The binding site on Cmr5, a CRISPR type III-B/RAMP module-associated protein from Chloroflexota, posed a problem of mixed chemistry. Its largely helical surface placed tryptophan, phenylalanine and alanine among acidic and basic side chains, so a binder had to cover nonpolar patches while accommodating charges of both signs. No binding was measured, and all structures and outcomes described here were computed.

The target sequence, possibly a single domain of the protein, was: MSTRQTQEQERAAQAWKDVRDDVKGKKEFASEYKALAASAPADIQTNGLGQTLAFWLSKGKGEHKTLYRHLSTWVVQKMGQGDDLLRWITQTDSTRYRQATVESLAFLGWLKRFAQAEL

The starting binder was a 124-residue nanobody: EVQLVESGGGLVQPGGSLRLSCAASGRTSSTVAMGWYRQAPGKGRELVAGIVTVNGSTGYADSVKGRFTISRDNAKNTLYLQMNSLRPEDTAVYYCAFYSLVPPGGDFDLERYWGQGTLVTVSS

Predicted starting complex, target first:
Amino acid sequence: MSTRQTQEQERAAQAWKDVRDDVKGKKEFASEYKALAASAPADIQTNGLGQTLAFWLSKGKGEHKTLYRHLSTWVVQKMGQGDDLLRWITQTDSTRYRQATVESLAFLGWLKRFAQAEL
Amino acid sequence: EVQLVESGGGLVQPGGSLRLSCAASGRTSSTVAMGWYRQAPGKGRELVAGIVTVNGSTGYADSVKGRFTISRDNAKNTLYLQMNSLRPEDTAVYYCAFYSLVPPGGDFDLERYWGQGTLVTVSS
Repeated sequence: MSTRQTQEQERAAQAWKDVRDDVKGKKEFASEYKALAASAPADIQTNGLGQTLAFWLSKGKGEHKTLYRHLSTWVVQKMGQGDDLLRWITQTDSTRYRQATVESLAFLGWLKRFAQAEL
Repeated sequence: EVQLVESGGGLVQPGGSLRLSCAASGRTSSTVAMGWYRQAPGKGRELVAGIVTVNGSTGYADSVKGRFTISRDNAKNTLYLQMNSLRPEDTAVYYCAFYSLVPPGGDFDLERYWGQGTLVTVSS
């Protein structure tokens, strides 16, 4: 039997690390991050990945920047190109854009779950 | 399903050391994260130290950095917390927790399993 972790296990482990290292213990910030993570999947499904990411960056608040960084770092690593998610998806084709959206939703599901469990 | 049993708590003087153990049994192959939490009387349960399975990355609460070390022995399926330079404010019930995907291989939920806790008292 293979000892390799599933893709979902990798997403979950990274999401827990992100919440543990960057959010937990920061009181009001943690509460705001938790609320943002809870709404993020629906925002992406309603408005699209690019518009949602642009909105987060336009807000300028710490929790939006932190969630952006968590998502951007993960997705660009998994897609294998770029150093910034919004910049990359504005330059890519529709197939890769849809793939980035699927991966974003999968990872955000774990960020939401761990934010709810830990914050 | 995971069962966790903590041990190693006790009474120790300030400046002393203790090593906590958390023996895990059951289905641990889908565990993605493990941690030590503590709960002082009248307070909420706080994460003290954590480790992720994918790469062994560790993290610590600011209040224990440099004094506590989390580690695991994969062969024994056991999580450890080495606590040095103990202080009265470290007094708490310490719990280990494992996060696992359930059921493995299908639609999944995240389950968090807790041990029973082990009391650490730091008192002169």

Numbering is sequential along each chain, with no antibody scheme applied. All mutations were in the nanobody, and each variant was built on and compared with the current lead, initially the starting design.

The first variant combined p.Val32Thr in CDR1 with p.Phe108Leu in CDR3. Val32 had rested against target Gln9, Ala12 and Ala13, and Phe108 against target Glu8, Trp110 and Arg113. Predicted binding was greatly reduced, and the complex could not be modelled reliably. A hydroxyl beside the alanines or the loss of an aromatic ring could each have been responsible.

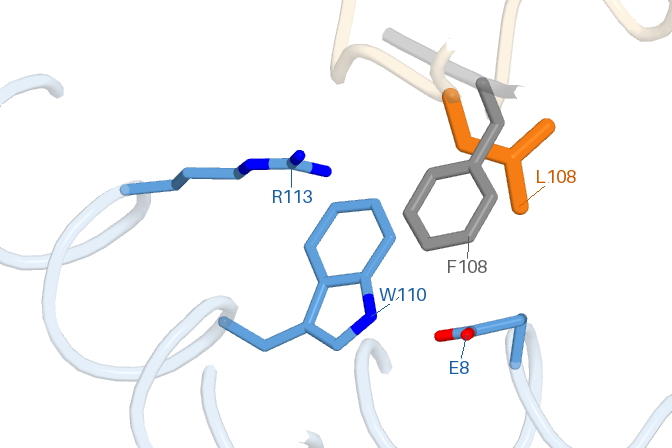
Mutation p.Phe108Leu with target Glu8, Trp110 and Arg113; close-ups show the old side chain in gray, the new one in orange and target residues in blue. Dashes in these pictures mark polar contacts in a single prediction; a bond that most other predictions lack is treated as absent in the text.

The mutation p.Ala33Phe enlarged a CDR1 residue that lay against target Trp16. It was predicted to impair binding severely, leaving no dependable binding geometry. A space that suited a methyl group probably could not hold a phenyl ring.

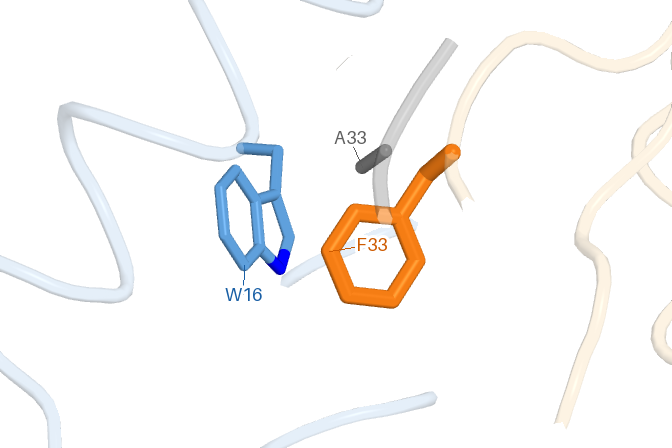
Mutation p.Ala33Phe with target Trp16.

Next, p.Met34Lys in CDR1 was paired with p.Ser57Asp in CDR2. Met34 had only grazed target Trp16, while Ser57 had contacted target Lys17. Predicted binding was improved, and this variant became the current lead. Lys34 remained peripheral. Asp57 kept the Lys17 contact and formed a salt bridge and a backbone hydrogen bond with target Arg20, although it lay near the like charge of target Asp21. Binder Gly50 also gained a backbone hydrogen bond to Arg20, and binder Tyr99 reached target Ala117. Charge pairing was a plausible explanation, but neither mutation was tested alone.

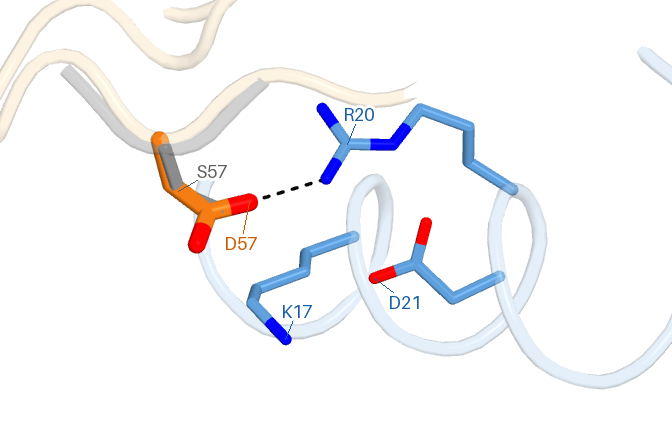
Mutation p.Ser57Asp with target Lys17, Arg20 and Asp21.

In the following variant, p.Val32Met lengthened the side chain facing target Gln9 and Ala12, and p.Gly50Leu replaced the CDR2 glycine whose backbone bonded to target Arg20. Together they were predicted to impair binding greatly. No trustworthy complex emerged, possibly because one or both positions lacked room for added bulk.

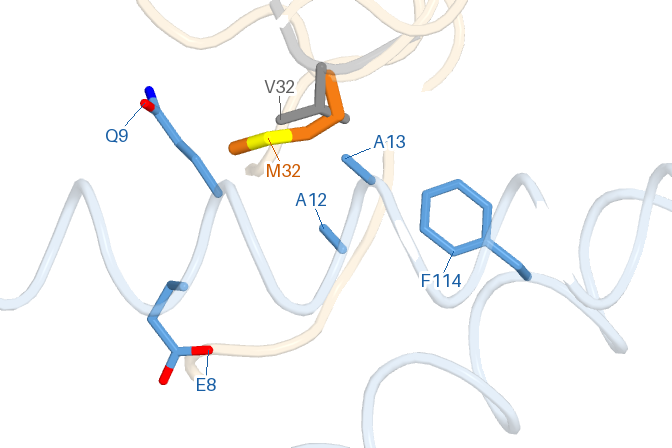
Mutation p.Val32Met, overlaid on the earlier design's pose, with target Glu8, Gln9, Ala12, Ala13 and Phe114.

The pair p.Gly59Pro and p.Leu101Val altered a CDR2 glycine at the fringe of target Arg20 and Asp21 and a CDR3 leucine set against target Glu8, Gln9 and Trp110. Predicted binding was sharply reduced, and the nanobody's placement became uncertain. Proline may have strained the backbone, or the shorter valine may have left a gap.

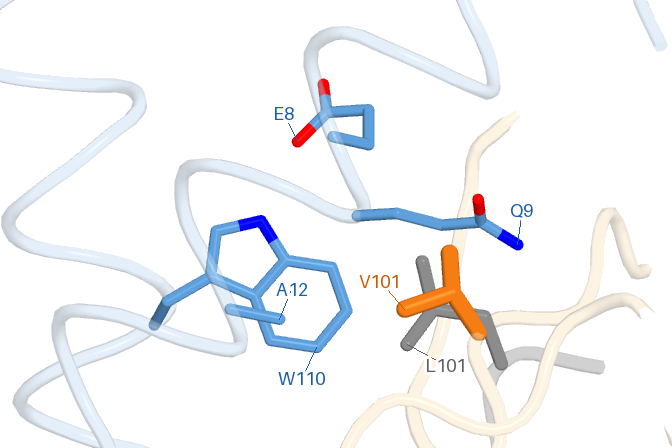
Mutation p.Leu101Val with target Glu8, Gln9, Ala12 and Trp110.

A single mutation, p.Leu101Phe, put a ring in place of that same leucine. Predicted binding was essentially unchanged, and the current lead was retained. Phe101 preserved the leucine's contacts and added target Ala12. However, binder Tyr99 lost its packing against target Ala117 and Glu118, and binder Phe108 lost a backbone hydrogen bond to target Arg113. The local gain appeared to be offset elsewhere in CDR3.

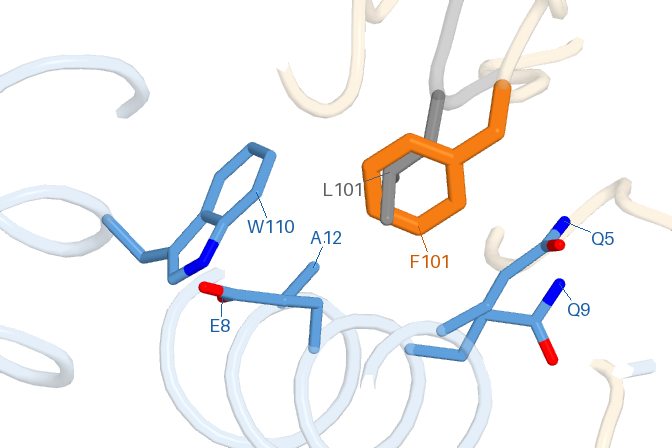
Mutation p.Leu101Phe with target Gln5, Glu8, Gln9, Ala12 and Trp110.

Two CDR2 mutations, p.Val52Lys and p.Gly59Trp, replaced a valine lying on target Trp16 and the glycine bordering target Arg20 and Asp21. The combination was predicted to impair binding markedly and yielded no credible arrangement of the chains. Lysine may have been unwelcome near target Lys17, and tryptophan may have crowded the edge of the site.

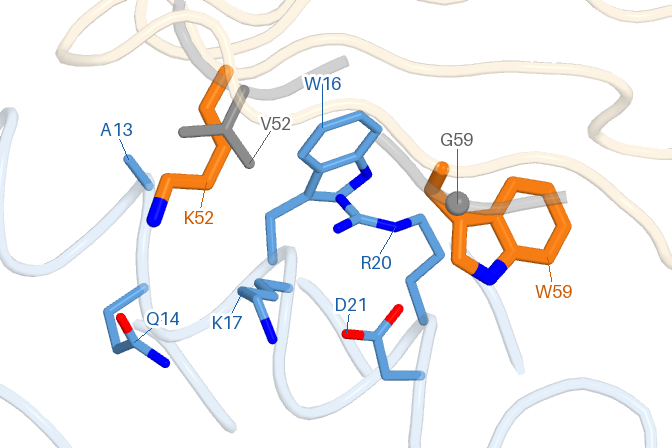
Mutations p.Val52Lys and p.Gly59Trp with target Ala13, Gln14, Trp16, Lys17, Arg20 and Asp21.

Within CDR3, p.Phe108Asn was combined with p.Leu110Tyr. Phe108 had contacted target Gln5, Glu8 and Trp110, with a backbone hydrogen bond to Arg113, and binder Leu110 had covered target Trp110 and Phe114. A large reduction in predicted binding followed, with no reliable model of the interface. Both mutations added polarity and changed shape around target Trp110, which plausibly disrupted a hydrophobic cluster.

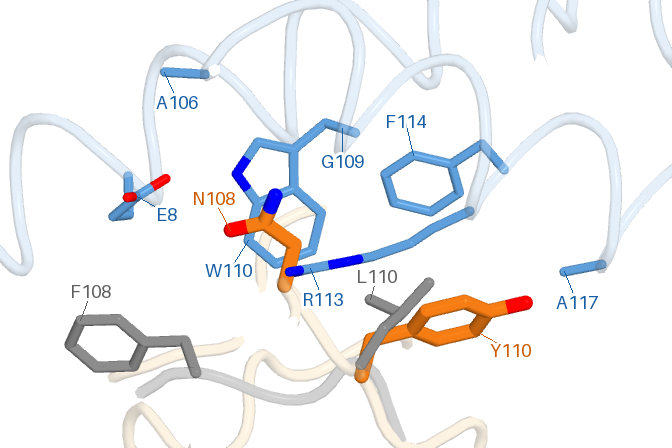
Mutations p.Phe108Asn and p.Leu110Tyr, overlaid on the earlier design's pose, with target Glu8, Ala106, Gly109, Trp110, Arg113, Phe114 and Ala117.

Another variant carried p.Ala33Met and p.Tyr99Asn. Ala33 had adjoined target Trp16, while Tyr99 in CDR3 had spanned target Trp16, Phe114, Ala117 and Glu118, hydrogen bonding to the glutamate. Predicted binding was greatly reduced, and the docking was unresolved. Crowding at position 33 would agree with the phenylalanine result, although losing the tyrosine ring could also have contributed.

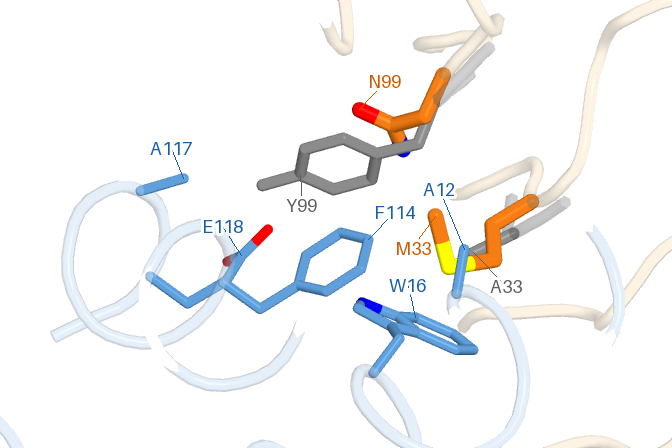
Mutations p.Tyr99Asn and p.Ala33Met with target Ala12, Trp16, Phe114, Ala117 and Glu118.

The charge reversal p.Arg112Asp changed a CDR3 residue that had formed a salt bridge with target Glu118 and a hydrogen bond to the backbone of target Ala117. This mutation alone was predicted to impair binding severely, and no convincing complex was obtained. Aspartate could not replace arginine as a hydrogen bond donor and probably repelled Glu118.

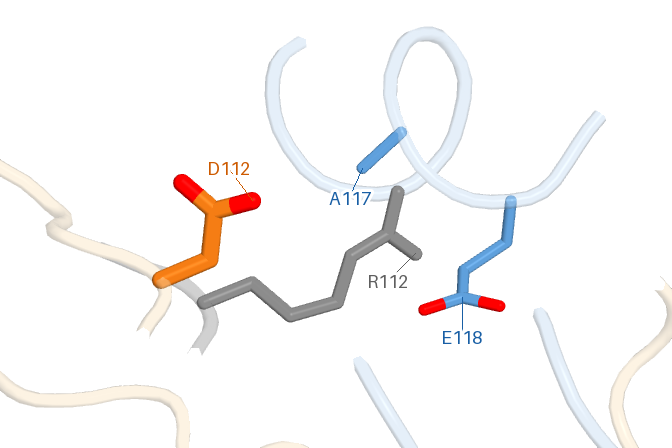
Mutation p.Arg112Asp with target Ala117 and Glu118.

The mutations p.Val52Thr and p.Tyr99Pro replaced the valine on target Trp16 and the tyrosine extending from that tryptophan to target Glu118. Predicted binding was reduced. Thr52 still contacted Trp16, but Pro99 merely brushed target Phe114 and made no hydrogen bond to Glu118. New interactions of binder Leu47 with target Trp16 and binder Asp57 with target Lys17, the latter a salt bridge, apparently did not compensate. Loss of the tyrosine was the likelier cause, although it was not isolated.

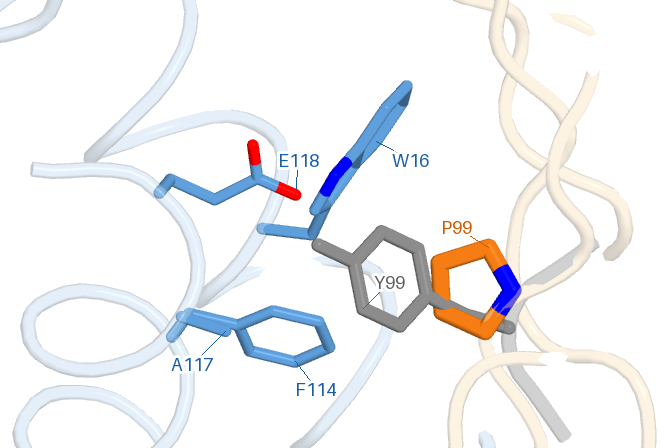
Mutation p.Tyr99Pro with target Trp16, Phe114, Ala117 and Glu118.

Next came p.Lys34Phe and p.Gly59Gln, at positions that had only skirted target Trp16 and target Arg20 and Asp21, respectively. They were predicted to impair binding greatly, and the binding mode was left in doubt. Such marginal contacts did not explain the result. Every replacement of Gly59 had fared poorly, suggesting a need for glycine's small size or flexibility, but each had been accompanied by another mutation.

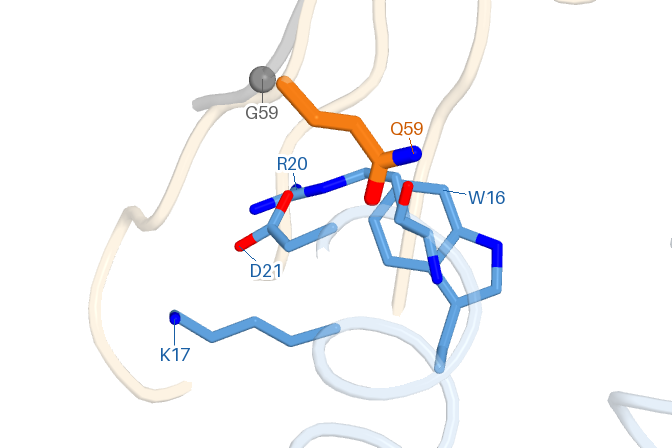
Mutation p.Gly59Gln, overlaid on the earlier design's pose, with target Trp16, Lys17, Arg20 and Asp21.

The isomeric mutation p.Leu101Ile moved the branch point of the side chain facing target Glu8, Gln9 and Trp110. It was predicted to improve binding and was carried forward in the current lead. Ile101 contacted the same residues, and binder Val32 regained contact with target Ala13. With size and hydrophobicity nearly constant, a better fit of shape was the likely reason.

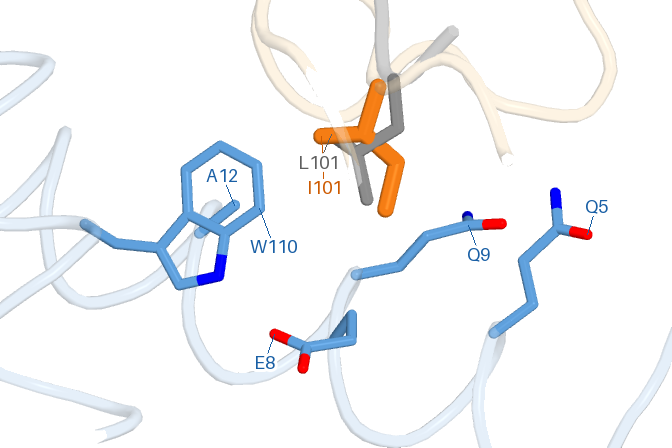
Mutation p.Leu101Ile with target Gln5, Glu8, Gln9, Ala12 and Trp110.

With p.Ile101Met, an unbranched side chain replaced the isoleucine on target Glu8, Gln9 and Trp110. Predicted binding was reduced. Met101 kept those partners, binder Val52 reached target Ala13, and binder Asp109 formed a salt bridge with target Arg113. However, binder Val32 lost Ala13, and binder Gly50 and Asp57 lost their backbone hydrogen bonds to target Arg20. The flexible methionine may have seated the nanobody differently, affecting distant contacts.

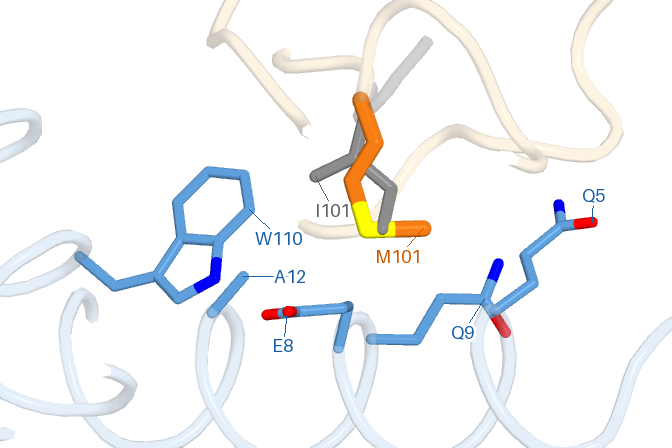
Mutation p.Ile101Met with target Gln5, Glu8, Gln9, Ala12 and Trp110.

The CDR3 pair p.Pro104Val and p.Gly106Asp changed a proline with no persistent target contact and a glycine whose backbone bonded to target Arg4. Predicted binding was improved, making this variant the current lead. Val104 likewise made no lasting contact, and Asp106 kept the backbone bond. Binder Asp109 gained a salt bridge with target Arg113, while binder Asp107 approached the like-charged target Glu8. An altered loop conformation or extra negative charge near Arg4 may have helped, but the contributions could not be separated.

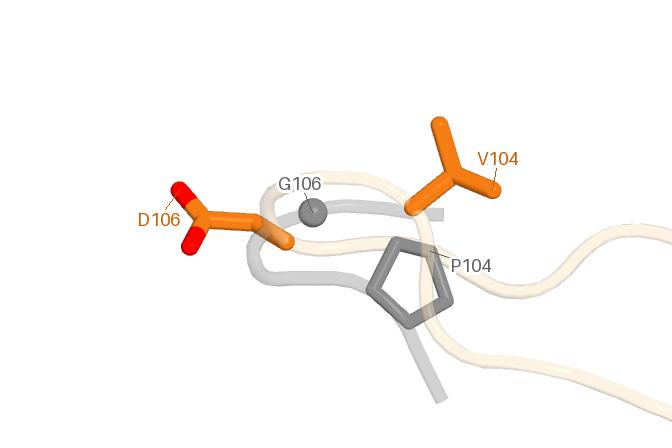
Mutations p.Gly106Asp and p.Pro104Val, with no target residue near enough to be drawn.

The best design overall thus carried p.Met34Lys, p.Ser57Asp, p.Leu101Ile, p.Pro104Val and p.Gly106Asp. Its predicted binding was greatly improved over the start, and its interface was modelled with confidence.

Its sequence was: EVQLVESGGGLVQPGGSLRLSCAASGRTSSTVAKGWYRQAPGKGRELVAGIVTVNGDTGYADSVKGRFTISRDNAKNTLYLQMNSLRPEDTAVYYCAFYSIVPVGDDFDLERYWGQGTLVTVSS

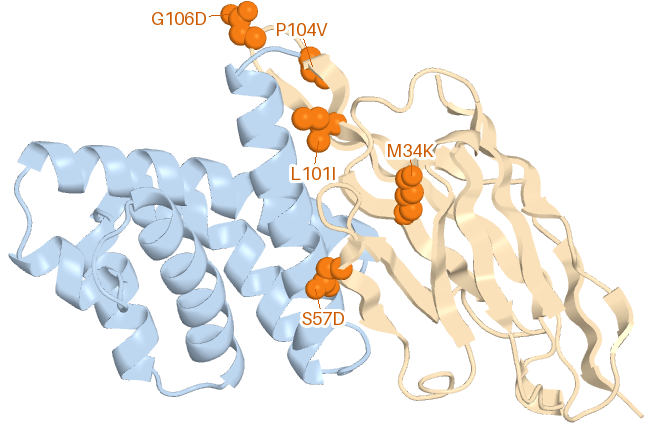
The final complex, with the target in pale blue, the binder in pale orange and side chains differing from the start as orange spheres.

Overall, the predictions favored a closely fitted nonpolar core with complementary charges around it. Target Trp16 was best served by a small residue at binder position 33, valine at 52 and tyrosine at 99, which also reached target Phe114 and Glu118. Around target Trp110, the favored binder residues were Ile101, Phe108 and Leu110, with Val32 covering target Ala12 and Ala13. At the rim, binder Asp57, Asp107 and Asp109 paired with target Arg20, Arg4 and Arg113, respectively, while framework Tyr37 bonded to target Glu118 and binder Arg112 to the backbone of target Ala117. The clearest changes to avoid were bulk at binder position 33, an acid at 112 and methionine at 101. Paired mutations also argued, less conclusively, against replacing binder Val32, Gly50 or Gly59, or removing the aromatic rings at 99 and 108.